The target is L-fucose mutarotase from Pseudomonadota, an enzyme that interconverts the anomers of L-fucose.

Target sequence: MLIGIPPMLGPELLATLRAMGHGDEIALVDGNYPALEHARRLIRADGLPLVPLLDAILQVLPVDDFVPQALFRASVKGKAPLADPVHDEMEAVCARRVPGFALVALDGDALYARVRNAHTIIATGEPRLYANIIIRKGVIYPGKEI

Starting binder, 93 residues: QKLSPEQKYQYIFLQYRKARGNNPNTPEYLLKLAKEAYKQGDKEQAKENLQQLYYYAAKAYPKERKKYLKAAIKLLEEMGEKEMADYYRKFLQ

Structure prediction before any mutation:
Amino acid sequence: MLIGIPPMLGPELLATLRAMGHGDEIALVDGNYPALEHARRLIRADGLPLVPLLDAILQVLPVDDFVPQALFRASVKGKAPLADPVHDEMEAVCARRVPGFALVALDGDALYARVRNAHTIIATGEPRLYANIIIRKGVIYPGKEI
Amino acid sequence: QKLSPEQKYQYIFLQYRKARGNNPNTPEYLLKLAKEAYKQGDKEQAKENLQQLYYYAAKAYPKERKKYLKAAIKLLEEMGEKEMADYYRKFLQ
């Protein structure tokens, strides 16, 4: 484990998060998502629940403030903005970790298209349905104001 | 000087980006951004902008919250998004 790094972030996931560039997207998907078929790059996290893993990722991954939205979720029955309790949990994590960025619901076909274009899919062991979230990586600003 | 459609959308976005957080005008810029996305044919981007407008409007004083929700619902109806408009209408009560 590493000082200042959440324990849930394994070495393959850390290497991937570091390798992603500005505007690259990472998707966390539930246990039913066809992750292997859809992924450009795949990380297996089948033993991990999605919401705690999301919380861990958002402690180290900046979100993109060069675009209007950087956080996207699935919708119940593919109908935005319908939500289940898992989506409220995701929203609470996002509000705490990245205030000012809404967690935007996508219709089902838009969600699938966006996940298929993601840099990496993280396949979690999340048993709840529609538990999919996409994060667009931002930048780390230098410590100077200019 | 005349802005291209891309430059016009980007200009409104920069106003929103500067306001994002604590500026009470953030919902107004998001509404403009949604209207411009729809005008340019990007209905999906307009719907995303309106969801972010709701995120900020939910934190506003009741009068301002109601004002922005009504404006969002009007645009959703103009876009043919009746189900999403009906969903947000429940929060006017």
């Amino acid at each position: 484990m590493l000082i200042g790094i959440p324990p849930m972030l394994g070495p393959e996931l850390l290497a991937t998060l570091r390798a992603m560039g500005h505007g690259d997207e990472i998707a966390l998907v539930d246990g039913n998502y066809p992750a292997l078929e859809h992924a450009r790059r795949l990380i297996r996290a089948d033993g991990l629940p999605l919401v705690p893993l999301l919380d861990a990722i958002l402690q180290v991954l900046p979100v993109d403030d060069f675009v209007p939205q950087a956080l996207f979720r699935a919708s119940v029955k593919g109908k935005a903005p319908l939500a289940d309790p898992v989506h409220d949990e995701m929203e609470a994590v996002c509000a705490r970790r990245v205030p000012g960025f809404a967690l935007v619901a996508l219709d089902g076909d838009a969600l699938y298209a966006r996940v298929r274009n993601a840099h990496t899919i993280i396949a979690t062991g999340e048993p709840r349905l529609y538990a999919n979230i996409i994060i667009r990586k931002g930048v780390i600003y230098p410590g100077k104001e200019i | 000087q005349k802005l291209s459609p891309e430059q016009k959308y980007q200009y409104i976005f920069l106003q929103y980006r500067k306001a994002r957080g604590n500026n009470p005008n953030t919902p107004e810029y998001l509404l403009k951004l949604a209207k411009e996305a729809y005008k340019q044919g990007d209905k999906e981007q307009a719907k995303e902008n309106l969801q972010q407008l709701y995120y900020y409007a939910a934190k506003a004083y009741p009068k301002e919250r109601k004002k922005y929700l009504k404006a969002a619902i009007k645009l959703l109806e103009e876009m043919g998004e009746k189900e999403m408009a009906d969903y947000y209408r429940k929060f006017l009560q």

The site spans the target's loop from Asp64 to Gln69, a loop from Lys79 to Leu82, and the loop and strand from Gly100 to Asp107. All structures and binding effects here are computed, not measured.

## Position 13

Indicate whether Phe13Ile raises, lowers, or preserves predicted binding.

It lowers it sharply. Phe13, in the binder's first helix, rests against the target's Phe66, Val67 and Pro68. The mutant cannot be placed reliably, suggesting that branched isoleucine is a poor substitute for the broad ring.

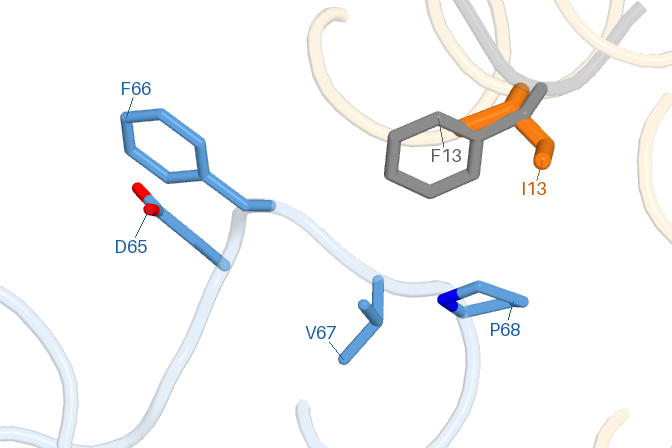
Phe13Ile beside the target's Phe66, Val67 and Pro68, with the old side chain gray, the new one orange and target residues blue. In every panel, a dashed line is a polar contact in that particular model; the description keeps to bonds found in a majority of the models.

## Positions 13 and 48

Is predicted binding preserved, improved, or reduced following Phe13Met + Glu48Trp?

Greatly reduced. Besides removing the ring at 13, this puts a bulky indole in the third helix, where Glu48 meets the target's Gln69, Val104 and Leu106. No dependable complex emerges, and either mutation could be responsible.

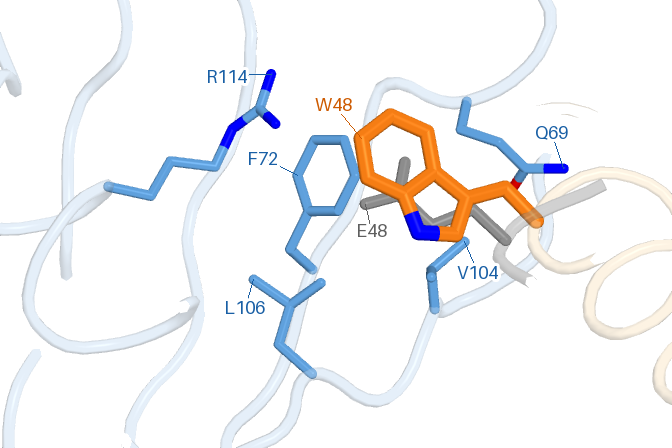
Glu48Trp with the target's Gln69, Val104 and Leu106.

## Position 33

Does Leu33Tyr leave predicted binding unchanged?

No, it falls steeply. Both side chains reach the target's Pro68 from the second helix, but the binder's Gln52 and Tyr55 lose their hydrogen bonds to the target's Gly100 backbone. The larger ring may shift how the binder sits.

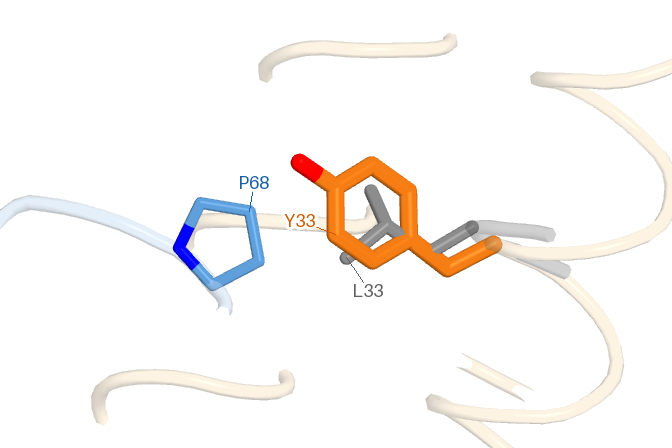
Leu33Tyr next to the target's Pro68.

## Positions 51 and 83

Indicate whether Gln51Glu + Glu83Tyr raises, lowers, or preserves modelled binding.

It lowers it greatly. In the third helix, Gln51 hydrogen-bonds to the target's Ala105 backbone; glutamate, lacking a side-chain donor, keeps only the contact with Val104. In the fifth, tyrosine trades Glu83's salt bridge to the target's Lys79 for packing against Lys79 and Leu82. Either loss could matter.

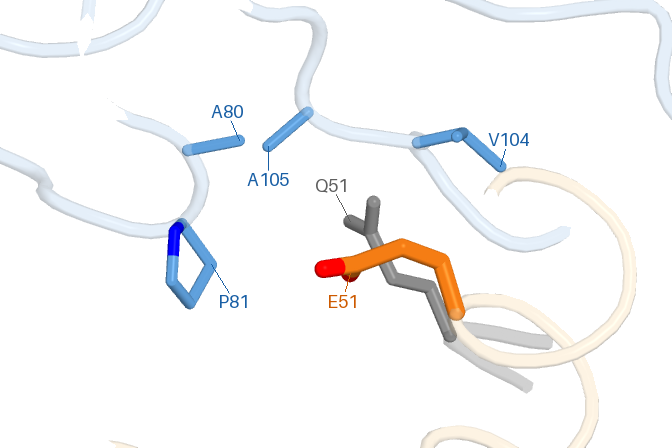
Gln51Glu with the target's Pro81, Val104 and Ala105.

## Histidine at 20

Is expected binding preserved, improved, or reduced following Arg20His?

Much reduced. From a binder loop, Arg20 lies against the target's Asp65 and Phe101, whereas histidine meets only Gly100. Arginine's reach and positive charge probably suit a spot near an aspartate.

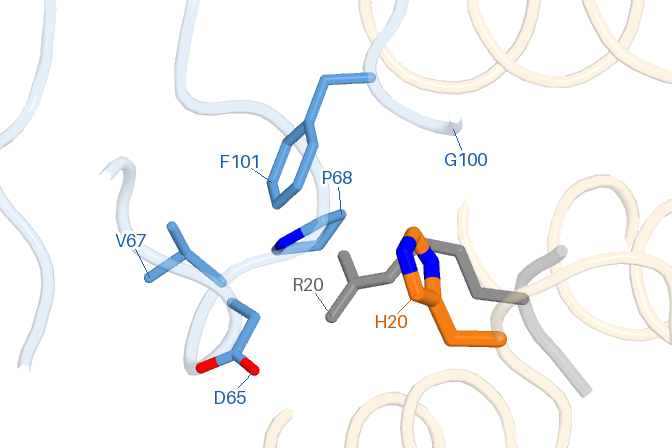
Arg20His with the target's Asp65, Gly100 and Phe101.

## Phenylalanine at 20

Does Arg20Phe leave predicted binding unchanged?

No, it drops sharply, and no reliable arrangement is found. Like histidine, phenylalanine offers a rigid ring in place of the long, flexible cation that this loop position seems to need.

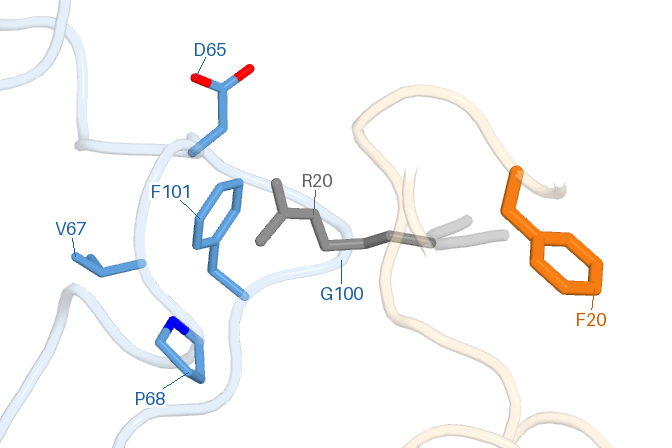
Arg20Phe laid onto the earlier design's pose, near the target's Asp65 and Phe101.

## Leucine at 52

Indicate whether Gln52Leu raises, lowers, or preserves predicted binding.

It lowers it severely. Gln52, in the third helix, touches the target's Ala102 and hydrogen-bonds to its Gly100 backbone. The mutant has no trustworthy placement, perhaps because leucine leaves nearby polar groups without a partner.

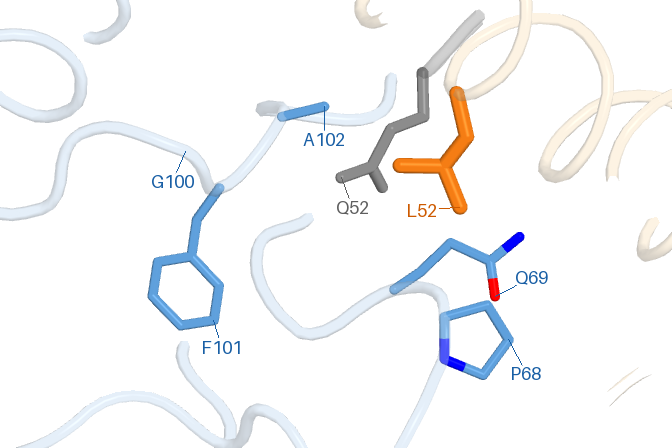
Gln52Leu with the target's Gln69, Gly100 and Ala102.

## Position 60

Is modelled binding preserved, improved, or reduced following Ala60Leu?

Improved, and this mutant becomes the running best. Ala60, in the third helix, makes no lasting contact, and leucine only grazes the target's Pro99. The benefit may be indirect: the binder's Tyr16 now rests on the target's Pro68 and hydrogen-bonds to its backbone, although Tyr55 loses its bond to the target's Gly100.

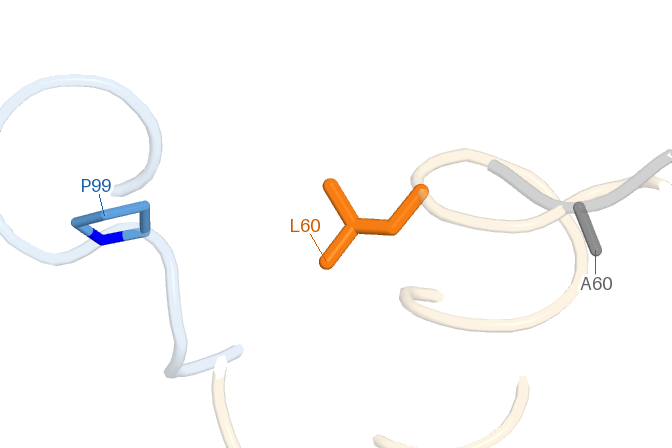
Ala60Leu near the target's Pro99, with the old binder laid onto the new pose.

## Positions 13 and 87

Does Phe13Gln + Tyr87Leu leave expected binding unchanged?

No, it falls far below the running best, with no credible complex. Rings vanish from two nonpolar patches: Phe13 covers the target's Phe66 to Pro68, and Tyr87, in the fifth helix, covers its Pro81 and Leu82. Their separate costs are unknown.

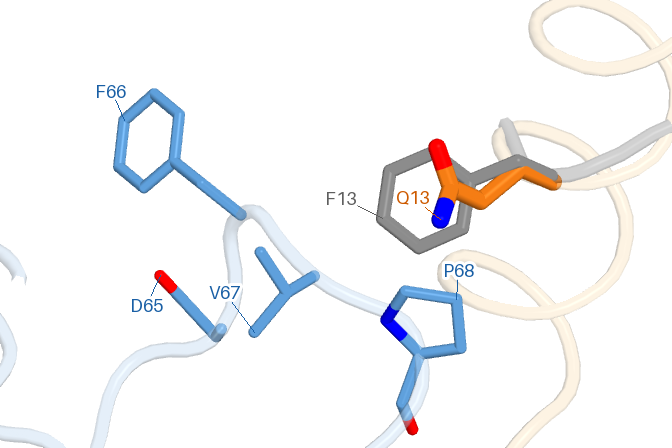
Phe13Gln laid onto the earlier design's pose, beside the target's Phe66, Val67 and Pro68.

## Aspartate at 52

Indicate whether Gln52Asp raises, lowers, or preserves predicted binding.

It raises it, and is carried forward alongside Ala60Leu. In the running best, Gln52 touches the target's Gln69 and Ala102 and hydrogen-bonds to the Ala102 backbone. Aspartate touches both but bonds to Gln69 instead. Given the leucine result, a short polar side chain appears to suit this spot.

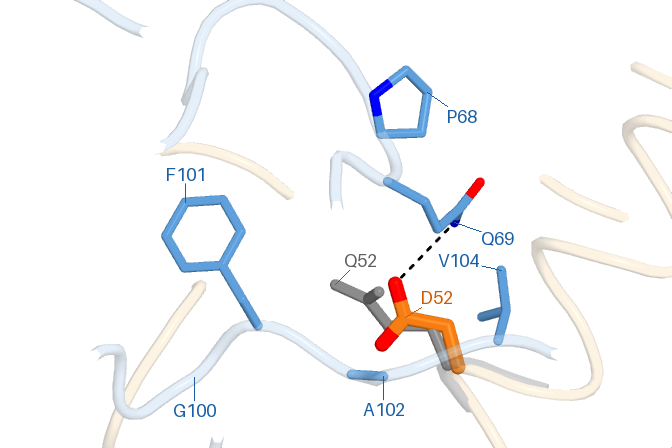
Gln52Asp with the target's Gln69 and Ala102.

## Position 55

Is predicted binding preserved, improved, or reduced following Tyr55Leu?

Greatly reduced. From the third helix, Tyr55 spans the target's Glu91 and Ala102, whereas leucine only brushes Ala102 and Leu103. The binder's Tyr16 and Tyr56 also lose hydrogen bonds to the target's backbone, so the ring may steady the wider interface.

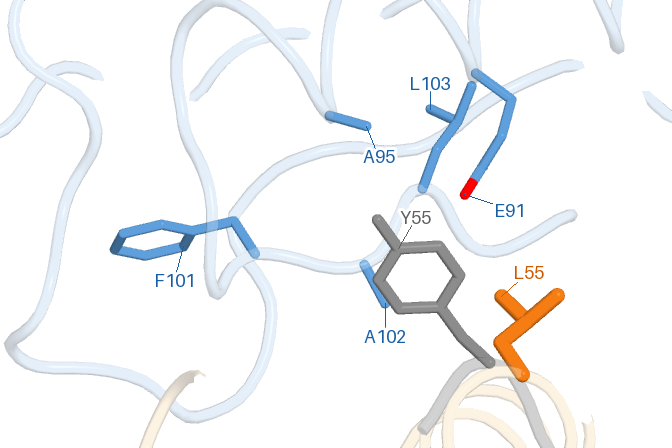
Tyr55Leu with the target's Glu91, Ala102 and Leu103.

## Positions 48 and 68

Does Glu48Leu + Tyr68Phe leave modelled binding unchanged?

No, it goes up, and both mutations join the running best. Glu48 lies against the target's Val104 and Leu106; leucine keeps only Val104, but may suit that nonpolar strand better than a charge does. The binder's position 68, in the fourth helix, makes no steady contact either way. Neither mutation is tested alone, so the credit cannot be assigned.

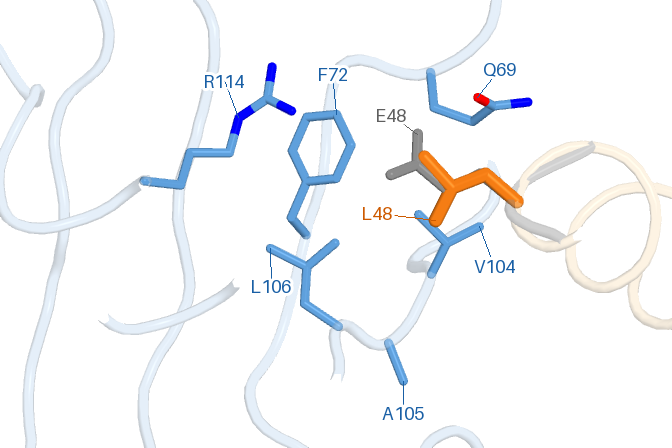
Glu48Leu with the target's Val104 and Leu106.

## Position 16

Indicate whether Tyr16Phe raises, lowers, or preserves expected binding.

It roughly preserves it, and the running best stands. Either ring reaches the target's Pro68 from the first helix, so the hydroxyl seems dispensable at this stage.

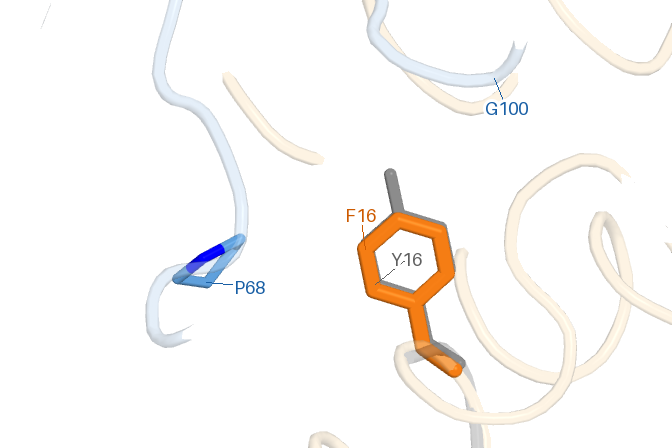
Tyr16Phe with the target's Pro68 and Gly100.

## Position 49

Is predicted binding preserved, improved, or reduced following Asn49Asp?

Essentially preserved, and the mutation is not kept. Asn49, in the third helix, hydrogen-bonds to the target's Gln69, and the similarly sized aspartate does too.

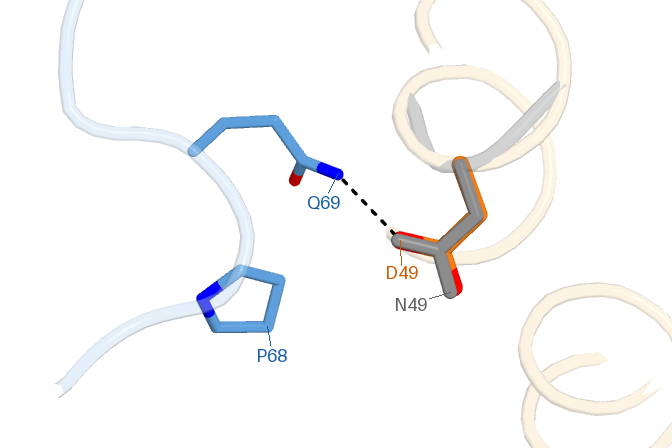
Asn49Asp with the target's Pro68 and Gln69.

## Position 47

Does Lys47Tyr leave predicted binding unchanged?

No, it goes down. Lys47, in the third helix, forms a salt bridge with the target's Asp107. Tyrosine gives that up for a glancing touch on the target's Ala80, and the lost charge pairing is a likely cause.

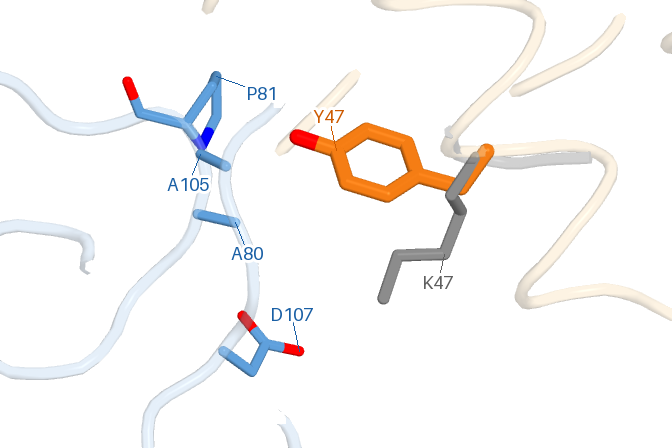
Lys47Tyr with the target's Ala80 and Asp107.

## Positions 16 and 49

Indicate whether Tyr16Phe + Asn49Asp raises, lowers, or preserves modelled binding.

It about preserves it, and the running best is retained. As in the single mutants, the ring stays on the target's Pro68 and the hydrogen bond to its Gln69 survives.

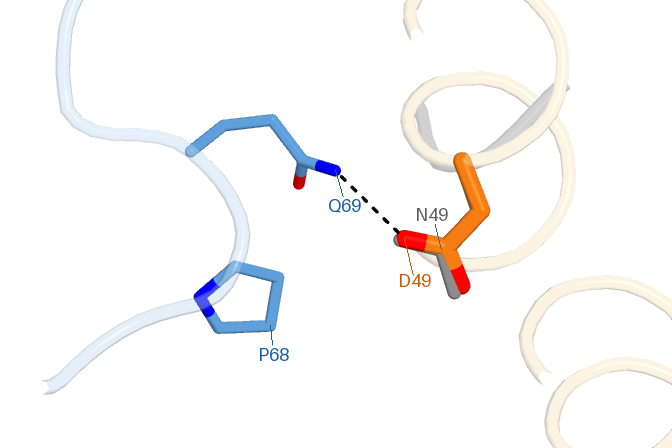
Asn49Asp in the double mutant, beside the target's Pro68 and Gln69.

## Positions 19 and 27

Is expected binding preserved, improved, or reduced following Ala19Ile + Pro27Ala?

Sharply reduced. These positions, in the first and second helices, make no steady target contact before or after, so direct contacts do not explain it. The binder's Tyr16 and Leu33 both leave the target's Pro68, which may reflect a shift in those helices.

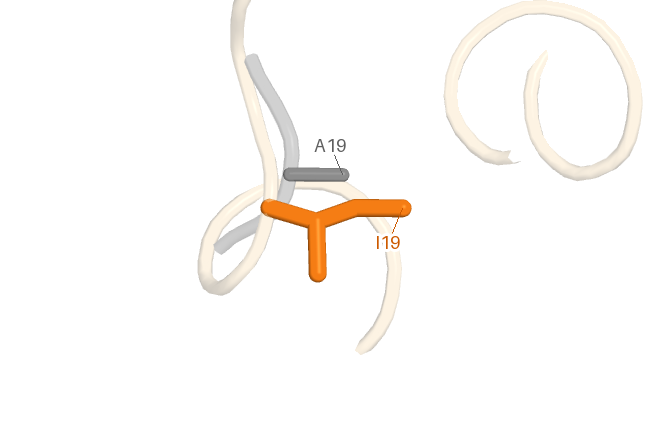
Ala19Ile, with no target residue close enough to be drawn.

## What the target wants

The best design carries Glu48Leu + Gln52Asp + Ala60Leu + Tyr68Phe and is predicted to bind far better than the starting binder.

Its sequence: QKLSPEQKYQYIFLQYRKARGNNPNTPEYLLKLAKEAYKQGDKEQAKLNLQDLYYYAAKLYPKERKKFLKAAIKLLEEMGEKEMADYYRKFLQ

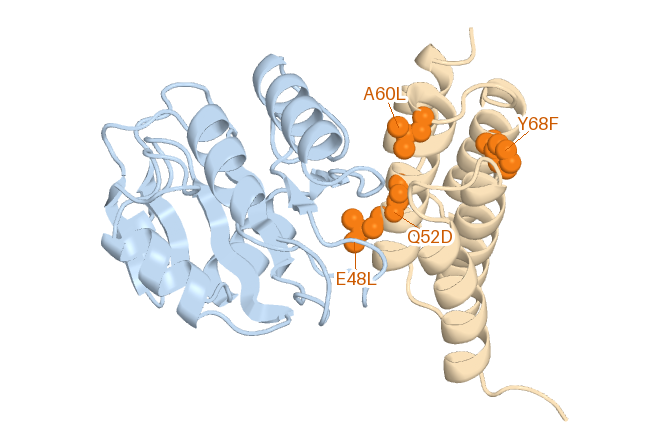
The whole final complex, with the target pale blue, the binder pale orange and side chains that differ from the start as orange spheres.

The predictions favor nonpolar cover for the target's Phe66 to Pro68: phenylalanine at binder position 13, either tyrosine or phenylalanine at 16, and leucine at 33. They also favor arginine at 20, tyrosine at 55, leucine at 60, and short polar side chains facing the target's Gln69, namely aspartate at 52 and asparagine or aspartate at 49. Leucine at 48, against the target's Val104, is supported only together with Tyr68Phe.

In the modelled complex, the binder's Arg17, Lys47, Lys59 and Glu83 pair with the target's Asp65, Asp107, Glu91 and Lys79, respectively, though only Lys47 is tested alone. The binder's Gln51 bonds to the target's Ala105 backbone, and its Tyr87 covers the target's Pro81 and Leu82.

The predictions argue against removing the rings at binder positions 13 and 55, putting rings at 20, 33 or 47, and placing leucine at 52. They also urge caution away from the interface, where Ala19Ile + Pro27Ala proves costly.